The target is the glycine cleavage system H protein of Phenylobacterium zucineum, a small lipoyl carrier that shuttles a reaction intermediate between enzymes. Its binding site consists of exposed strands, neighbouring loops and a short helical stretch.

Target sequence: MRFTKDHEWVALDGDVATIGITAHAAEQLGDVVFVEVPEVGRQVKAGDAFAVVESVKAASDVYAPVTGEVVEANEALSGAPETVNAEPEAGGWFAKVRVADPAELDGLMDKAAYDAFVANS

Starting design, a 70-residue minibinder: SEEEERRRQYRRHIRIMRRIIRRMENNGADEAVLDNFEKLIRMVMERYGRTPELEELYERLLALLERARQ

All structures and outcomes described here are computed, and remain plausible predictions that no experiment has checked.

The site has a hydrophobic core of target V33, F34, V52 and V56, with the acidic E36, E54 and D61 nearby. The binder's first helix lays H13, I16 and I20 across it, while R19 and R23 form salt bridges with target D61 and E36. The second helix covers target V33, F34 and V56 using its own V33, F37, L40, M43 and R47. Substitutions always refer to the binder, and each candidate is compared with the baseline, the best design up to that point.

The first candidate combines I20→Y with V33→I and is expected to be a much weaker binder. In the baseline, I20 rests on target F34 and V52, and binder V33 also lies against F34. After the substitutions, no reliable bound arrangement emerges. Enlarging both residues may crowd F34, although their effects cannot be separated.

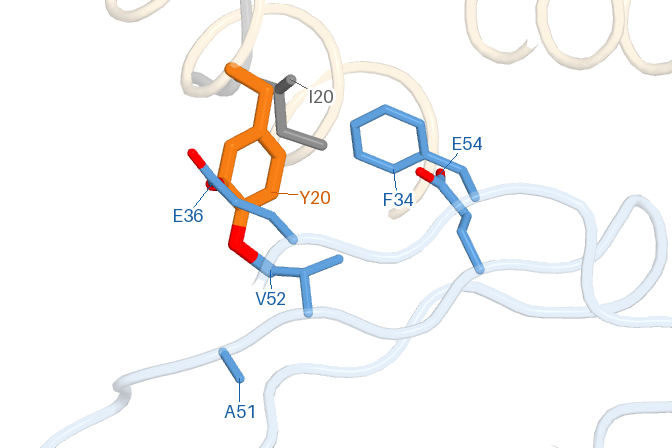
I20→Y is shown among target F34, E36, V52 and E54, with the old side chain gray, the new one orange and target residues blue. Each close-up shows one of several predicted models, with close polar atoms joined by dashes; the text goes by what most predictions agree on, which may be fewer bonds.

With R23→N and L40→R, the expectation is again a much weaker binder, and its position on the target is uncertain. Asparagine cannot reproduce the salt bridge from R23 to target E36. Arginine brings a charge to where L40 covered target V33, F34 and E54, a largely nonpolar surface. Either could be costly.

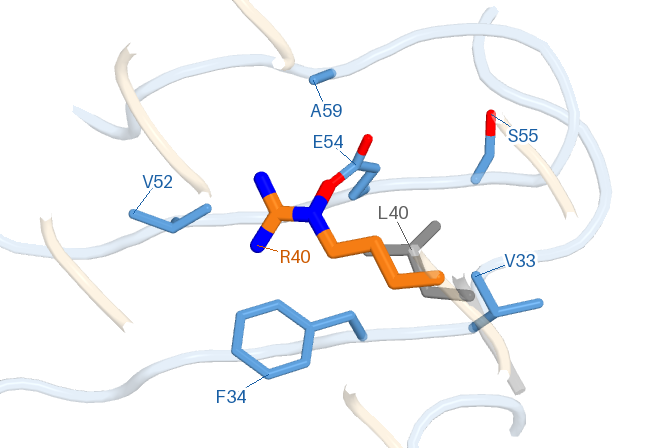
L40→R is shown with target V33, F34, E54 and S55.

Pairing A32→Y with R47→W gives a candidate expected to bind more weakly. A32 only grazed target S78, whereas tyrosine leans on it and hydrogen-bonds to the G79 backbone. Tryptophan keeps the contact of R47 with target V56 and adds K57. Binder H13 and Y48 gain bonds to the target backbone, while R12 leaves target A59. These mostly added contacts do not explain the decline.

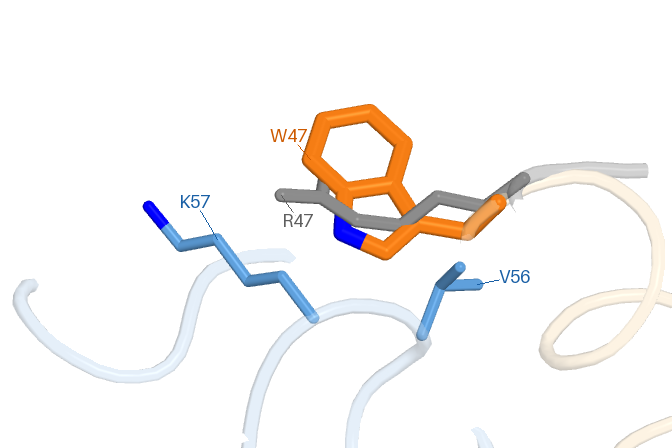
R47→W is shown beside target V56 and K57.

The candidate carrying V33→Q and R47→K is expected to be a stronger binder. Glutamine trades valine's firm contact with target F34 for light contacts with F34, V35, E36 and S78. Lysine lies on target V56 as arginine did, and binder M24 now reaches F34. A polar residue may suit this rim of the hydrophobic patch, but neither substitution can be credited alone. Both enter the baseline.

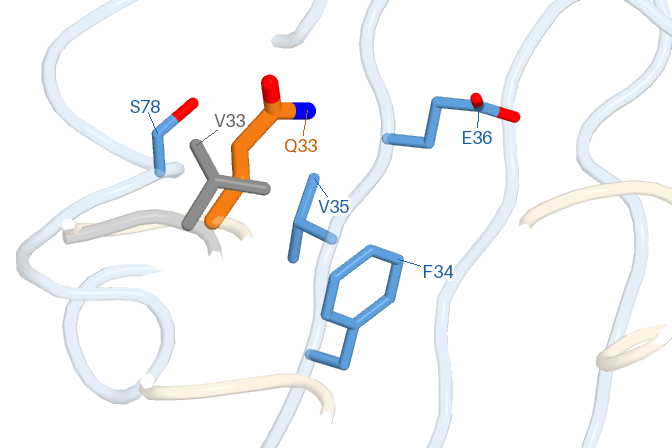
V33→Q is shown with target F34, V35, E36 and S78.

M43→I, made alone, yields what is expected to be a much weaker binder. Methionine spans target V33 and V56, but isoleucine touches only V33, and binder H13 loses its hydrogen bond to the V56 backbone. The position appears to need the reach of a long, flexible side chain, which the shorter, β-branched isoleucine lacks despite being hydrophobic.

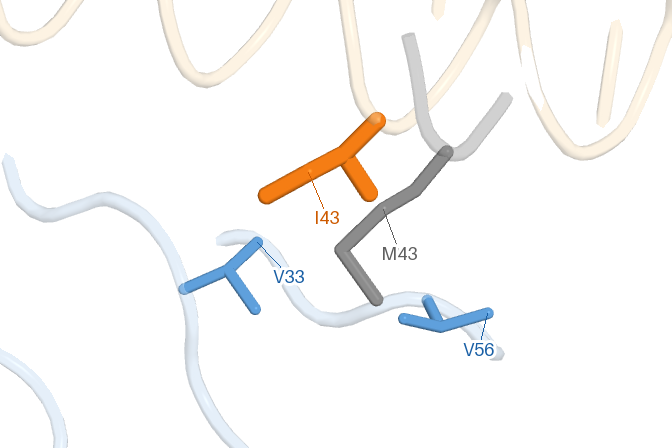
M43→I is shown with target V33 and V56.

Next come I20→R and A32→Y, for which much weaker binding is expected. The candidate has no dependable placement on the target. Arginine puts a long, charged group where I20 met target F34 and V52, and tyrosine adds bulk near target S78 and G79. Since Y32 allowed a bound arrangement earlier, arginine is the likelier cause.

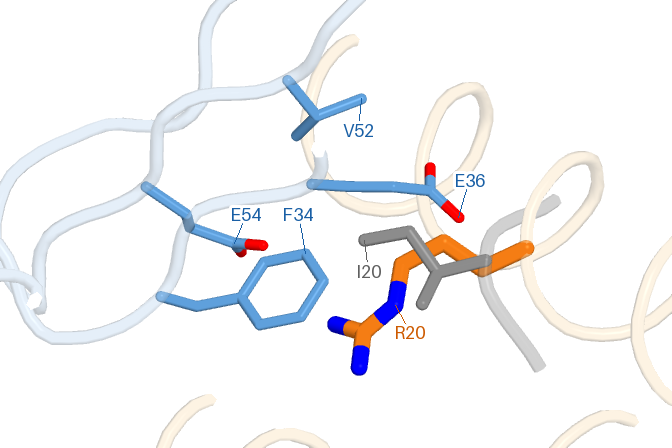
I20→R is shown among target F34, E36, V52 and E54.

R19→Y together with R23→K is expected to make a much weaker binder. Tyrosine exchanges the salt bridge to target D61 for contact with V52. Lysine still lies against target E36, but forms no salt bridge and sits near the like charge of target R42. Binder M24 and L40 also lose target F34. The arginines probably help anchor the first helix, though their separate shares are unknown.

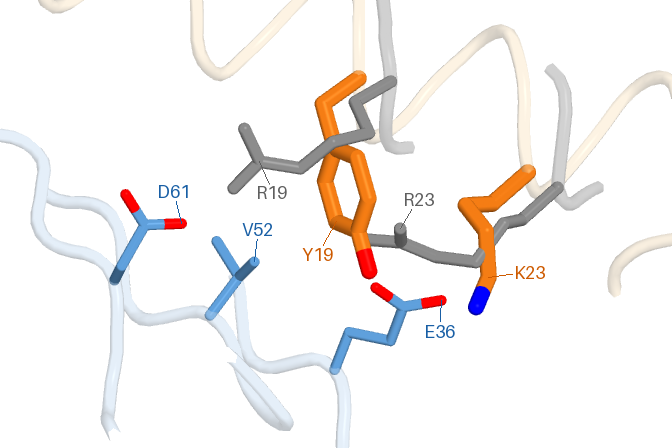
R19→Y and R23→K are shown with target E36, V52 and D61.

A32→S leaves the expected binding about the same. Serine, like alanine, only brushes target S78 and G79, and its hydroxyl finds no steady partner. This peripheral position seems to accept either small residue, and the baseline keeps alanine.

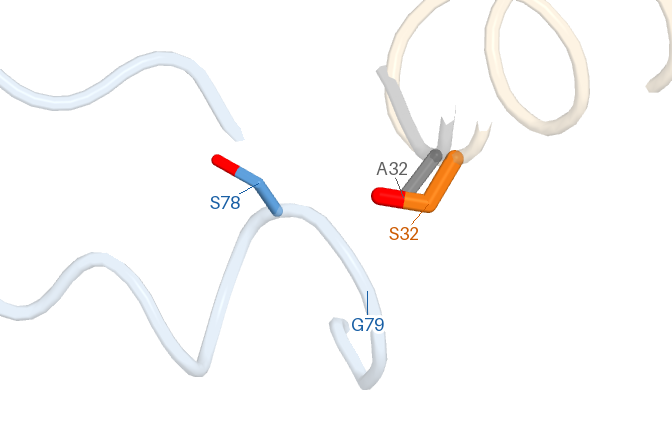
A32→S is shown beside target S78 and G79.

For M17→Y with F37→L, a weaker binder is expected. Tyrosine rests on target E54, which methionine scarcely reached, and leucine retains the contact of F37 with target F34. Around them, binder L40 moves from F34 toward target S55 and V56, N36 loses target P81, and M43 loses target V33. The second helix seems to sit differently, perhaps because an aromatic ring has been removed at one position or added at the other.

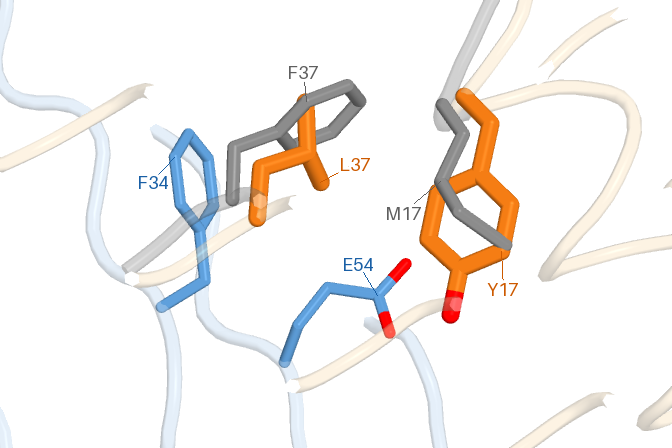
M17→Y and F37→L are shown with target F34 and E54.

Replacing two lysines, K39→I and K47→I, is expected to give a weaker binder. K39 lightly touched target V33, while isoleucine makes no lasting contact. At position 47, both residues lie on target V56. Such small differences explain little, although extra hydrophobicity at these edges brings no apparent reward.

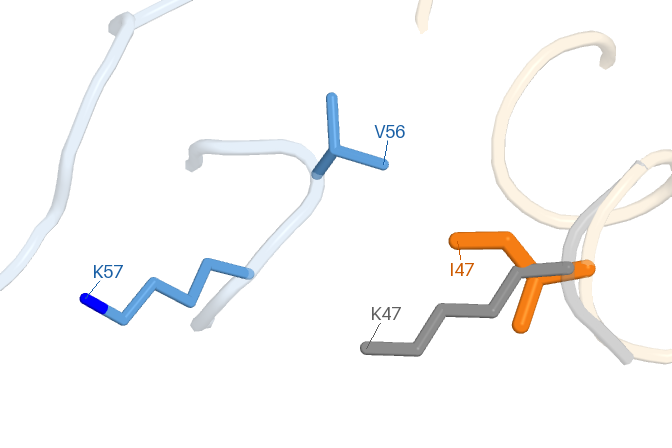
K47→I is shown beside target V56 and K57.

The single substitution L40→H is expected to produce a much weaker binder. Leucine fits against target V33, F34 and E54, whereas the histidine candidate has no well-defined bound arrangement. As with arginine earlier, polar atoms are probably unwelcome in this central, greasy position.

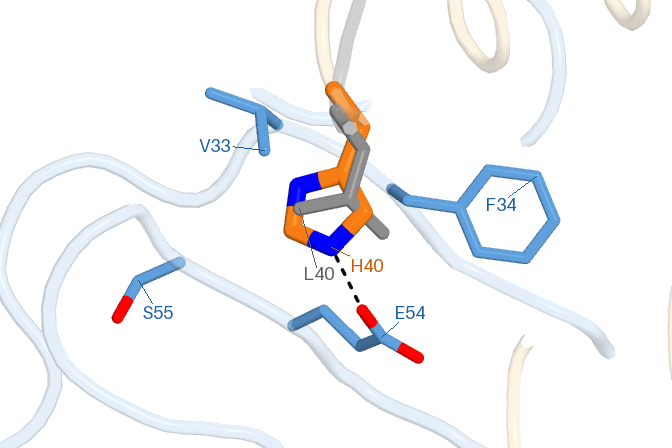
L40→H is shown among target V33, F34, E54 and S55.

With V44→L, the candidate is expected to be a stronger binder. Valine has no consistent contact with the target, but leucine, one carbon longer, reaches target V56. Binder K47 also gains a hydrogen bond to the V56 backbone, while L40 gives up target F34. Fuller burial of V56 is the likely benefit, and L44 joins the baseline.

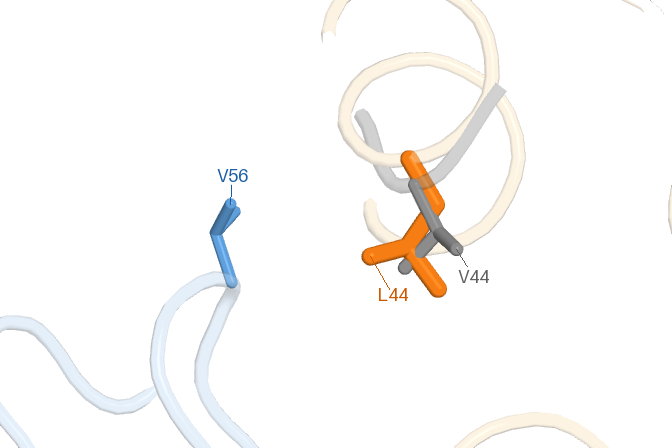
V44→L is shown beside target V56.

Introducing I20→S and D30→P is expected to make the design a stronger binder. Serine loses isoleucine's contact with target V52, but keeps F34 and hydrogen-bonds to E36. Proline makes no steady target contact, yet it removes a loop aspartate that lay near the like-charged target E75. Binder N27 now bonds to target E39, and Q33 settles on F34 and bonds to the V35 backbone.

A smaller residue at position 20 may let the helices approach more closely, consistent with the earlier tyrosine and arginine results. Relief of repulsion or a stiffer loop could matter just as much. Both substitutions are carried forward.

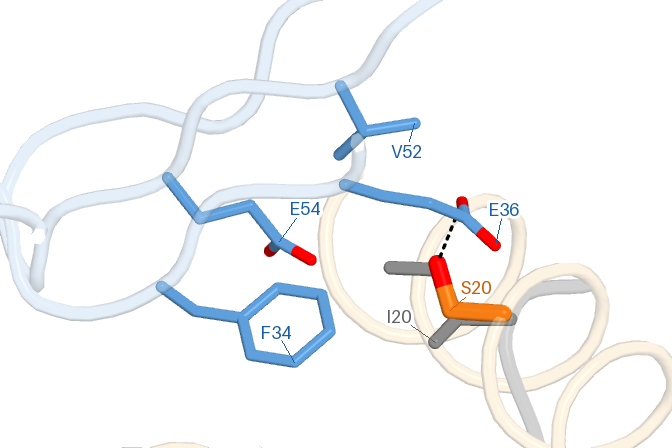
I20→S is shown among target F34, E36, V52 and E54.

The candidate with L40→N is expected to be a much weaker binder. Leucine covers target V33 and E54 in this baseline, and without it no convincing complex is predicted. Asparagine is close to leucine in size, which suggests that polarity, more than bulk, is the problem it shares with histidine and arginine.

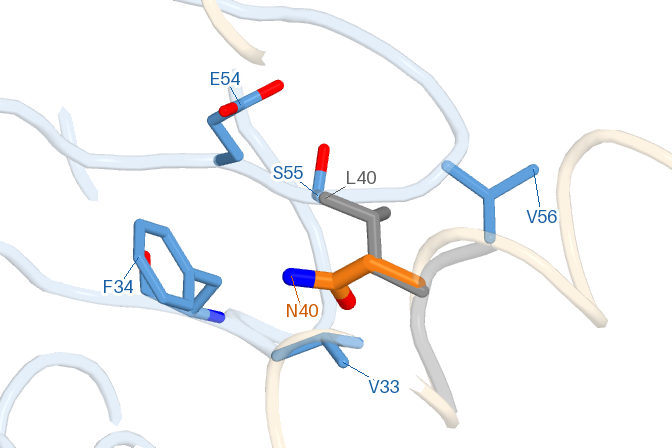
L40→N is shown with target V33, F34, E54, S55 and V56, with the candidate laid onto the earlier design's pose.

After Q33→N, expected binding is essentially unchanged. The shorter amide stays on target F34 and hydrogen-bonds to S78 instead of the V35 backbone. Binder A32 gains contact with S78, while N27 loses its bond to target E39. The exchanges appear to balance, and Q33 is retained.

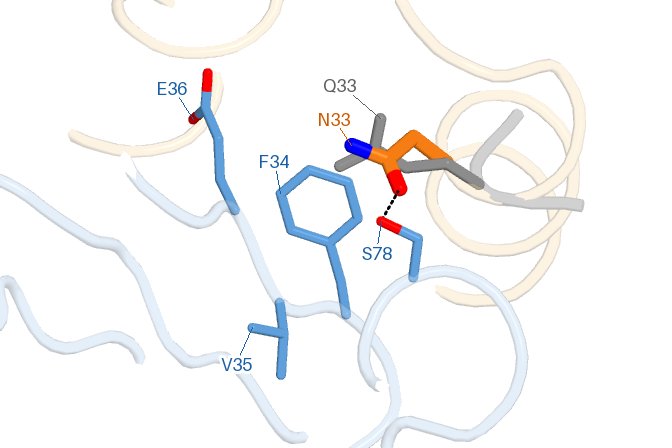
Q33→N is shown with target F34, V35, E36 and S78.

A weaker binder is expected from H13→M combined with N36→Q. Methionine preserves histidine's contacts with target V56, A58 and A59, but cannot donate its hydrogen bond to the V56 backbone. Glutamine remains on target P81 without asparagine's bonds to the S78 and G79 backbone. Packing survives at both positions, so the lost hydrogen bonds are the probable cost.

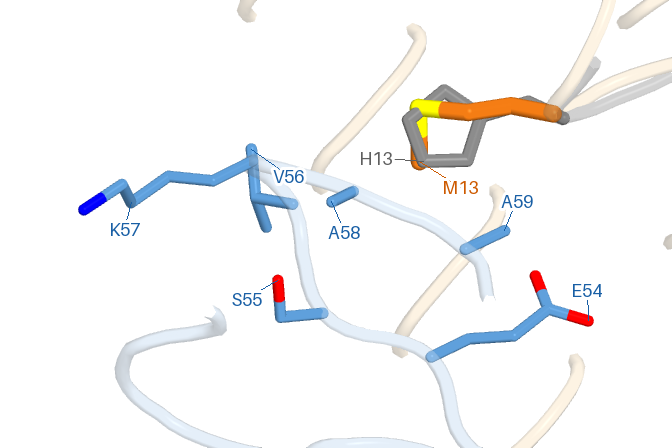
H13→M is shown with target V56, K57, A58 and A59.

K47→A is expected to be neither a stronger nor a weaker binder. Alanine hardly reaches target V56 and loses lysine's bond to its backbone, and the bond from binder N27 to target E39 also disappears. Neither bond seems essential in this baseline, which keeps K47.

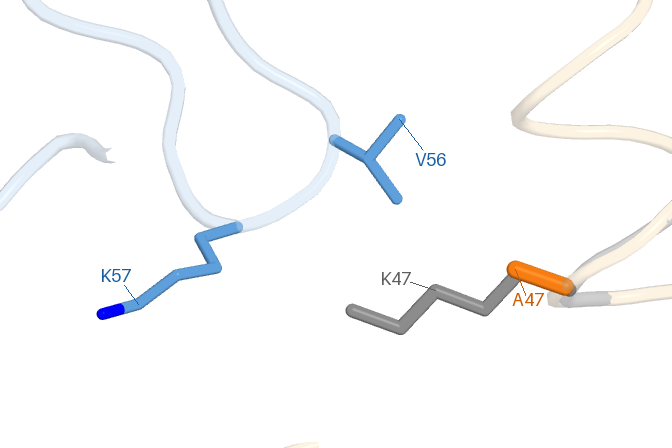
K47→A is shown beside target V56 and K57.

When H13→E accompanies L44→Y, the result is expected to be a much weaker binder. Glutamate keeps target A59 but loses V56, A58 and the backbone hydrogen bond, and it brings negative charge near target E54. Tyrosine lies on target S55 and V56 and bonds to the S55 backbone, while binder Q9 bonds to that of K57. Losing histidine is a plausible cause, though tyrosine's bulk may contribute.

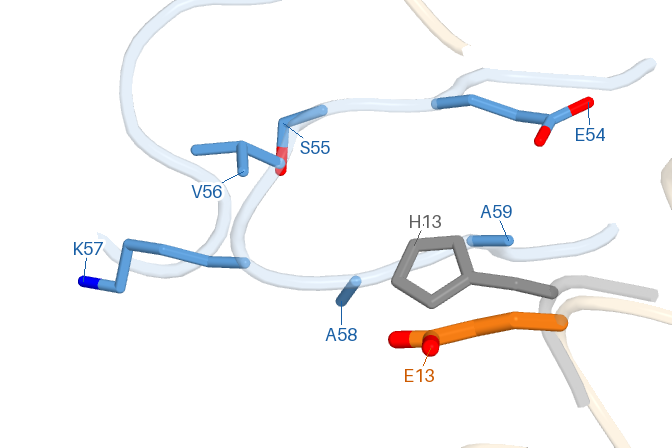
H13→E is shown with target E54, V56, A58 and A59.

Q9→L makes no appreciable difference to expected binding. Glutamine skims target K57 and A58, whereas leucine rests against K57. A nonpolar contact at this exposed edge apparently adds little, and the substitution is not adopted.

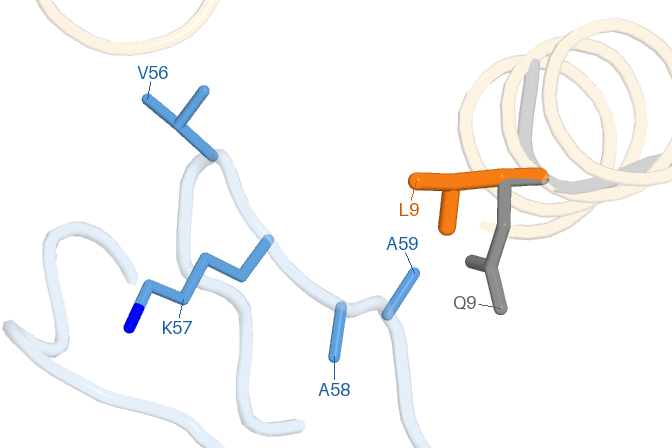
Q9→L is shown with target V56, K57, A58 and A59.

The best design overall carries I20→S, D30→P, V33→Q, V44→L and R47→K. It is expected to be a much stronger binder than the starting design, and its interface is predicted with confidence.

Final sequence: SEEEERRRQYRRHIRIMRRSIRRMENNGAPEAQLDNFEKLIRMLMEKYGRTPELEELYERLLALLERARQ

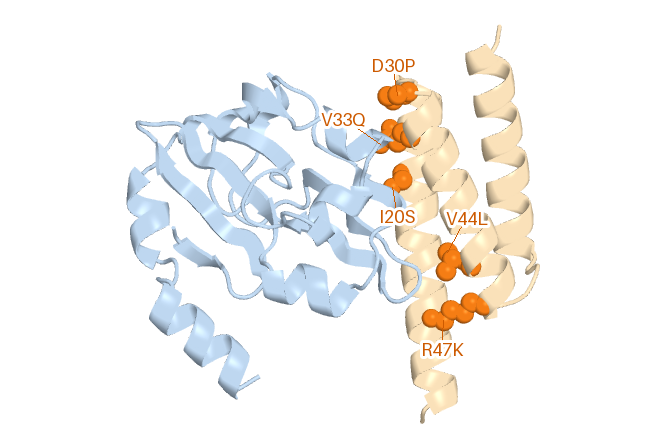
The final complex is shown with the target pale blue, the binder pale orange and side chains that differ from the start as orange spheres.

The predictions favor a binder that covers target V33 and V56 with well-fitted nonpolar side chains: leucine at 40, a long methionine at 43 and leucine at 44. Single substitutions support all three. Binder F37 and M24 cover target F34, and I16, which was never varied, spans target V52, E54, A59 and S60.

Around this core, the predictions favor precisely placed polar groups, although the evidence comes mostly from paired substitutions. H13 and N36 bond to the target backbone at V56 and at S78 and G79, and arginines at 19 and 23 pair with target D61 and E36. A small serine at 20, an amide at 33 and an uncharged proline at 30 complete the preferred pattern.

The features to avoid are polar residues at 40, a shorter branched residue at 43 and, less certainly, bulky residues at 20 or loss of the salt bridges and of the H13 and N36 hydrogen bonds. Positions 9, 32 and 47 each tolerate some change, but larger or more hydrophobic side chains at these edges bring no predicted gain.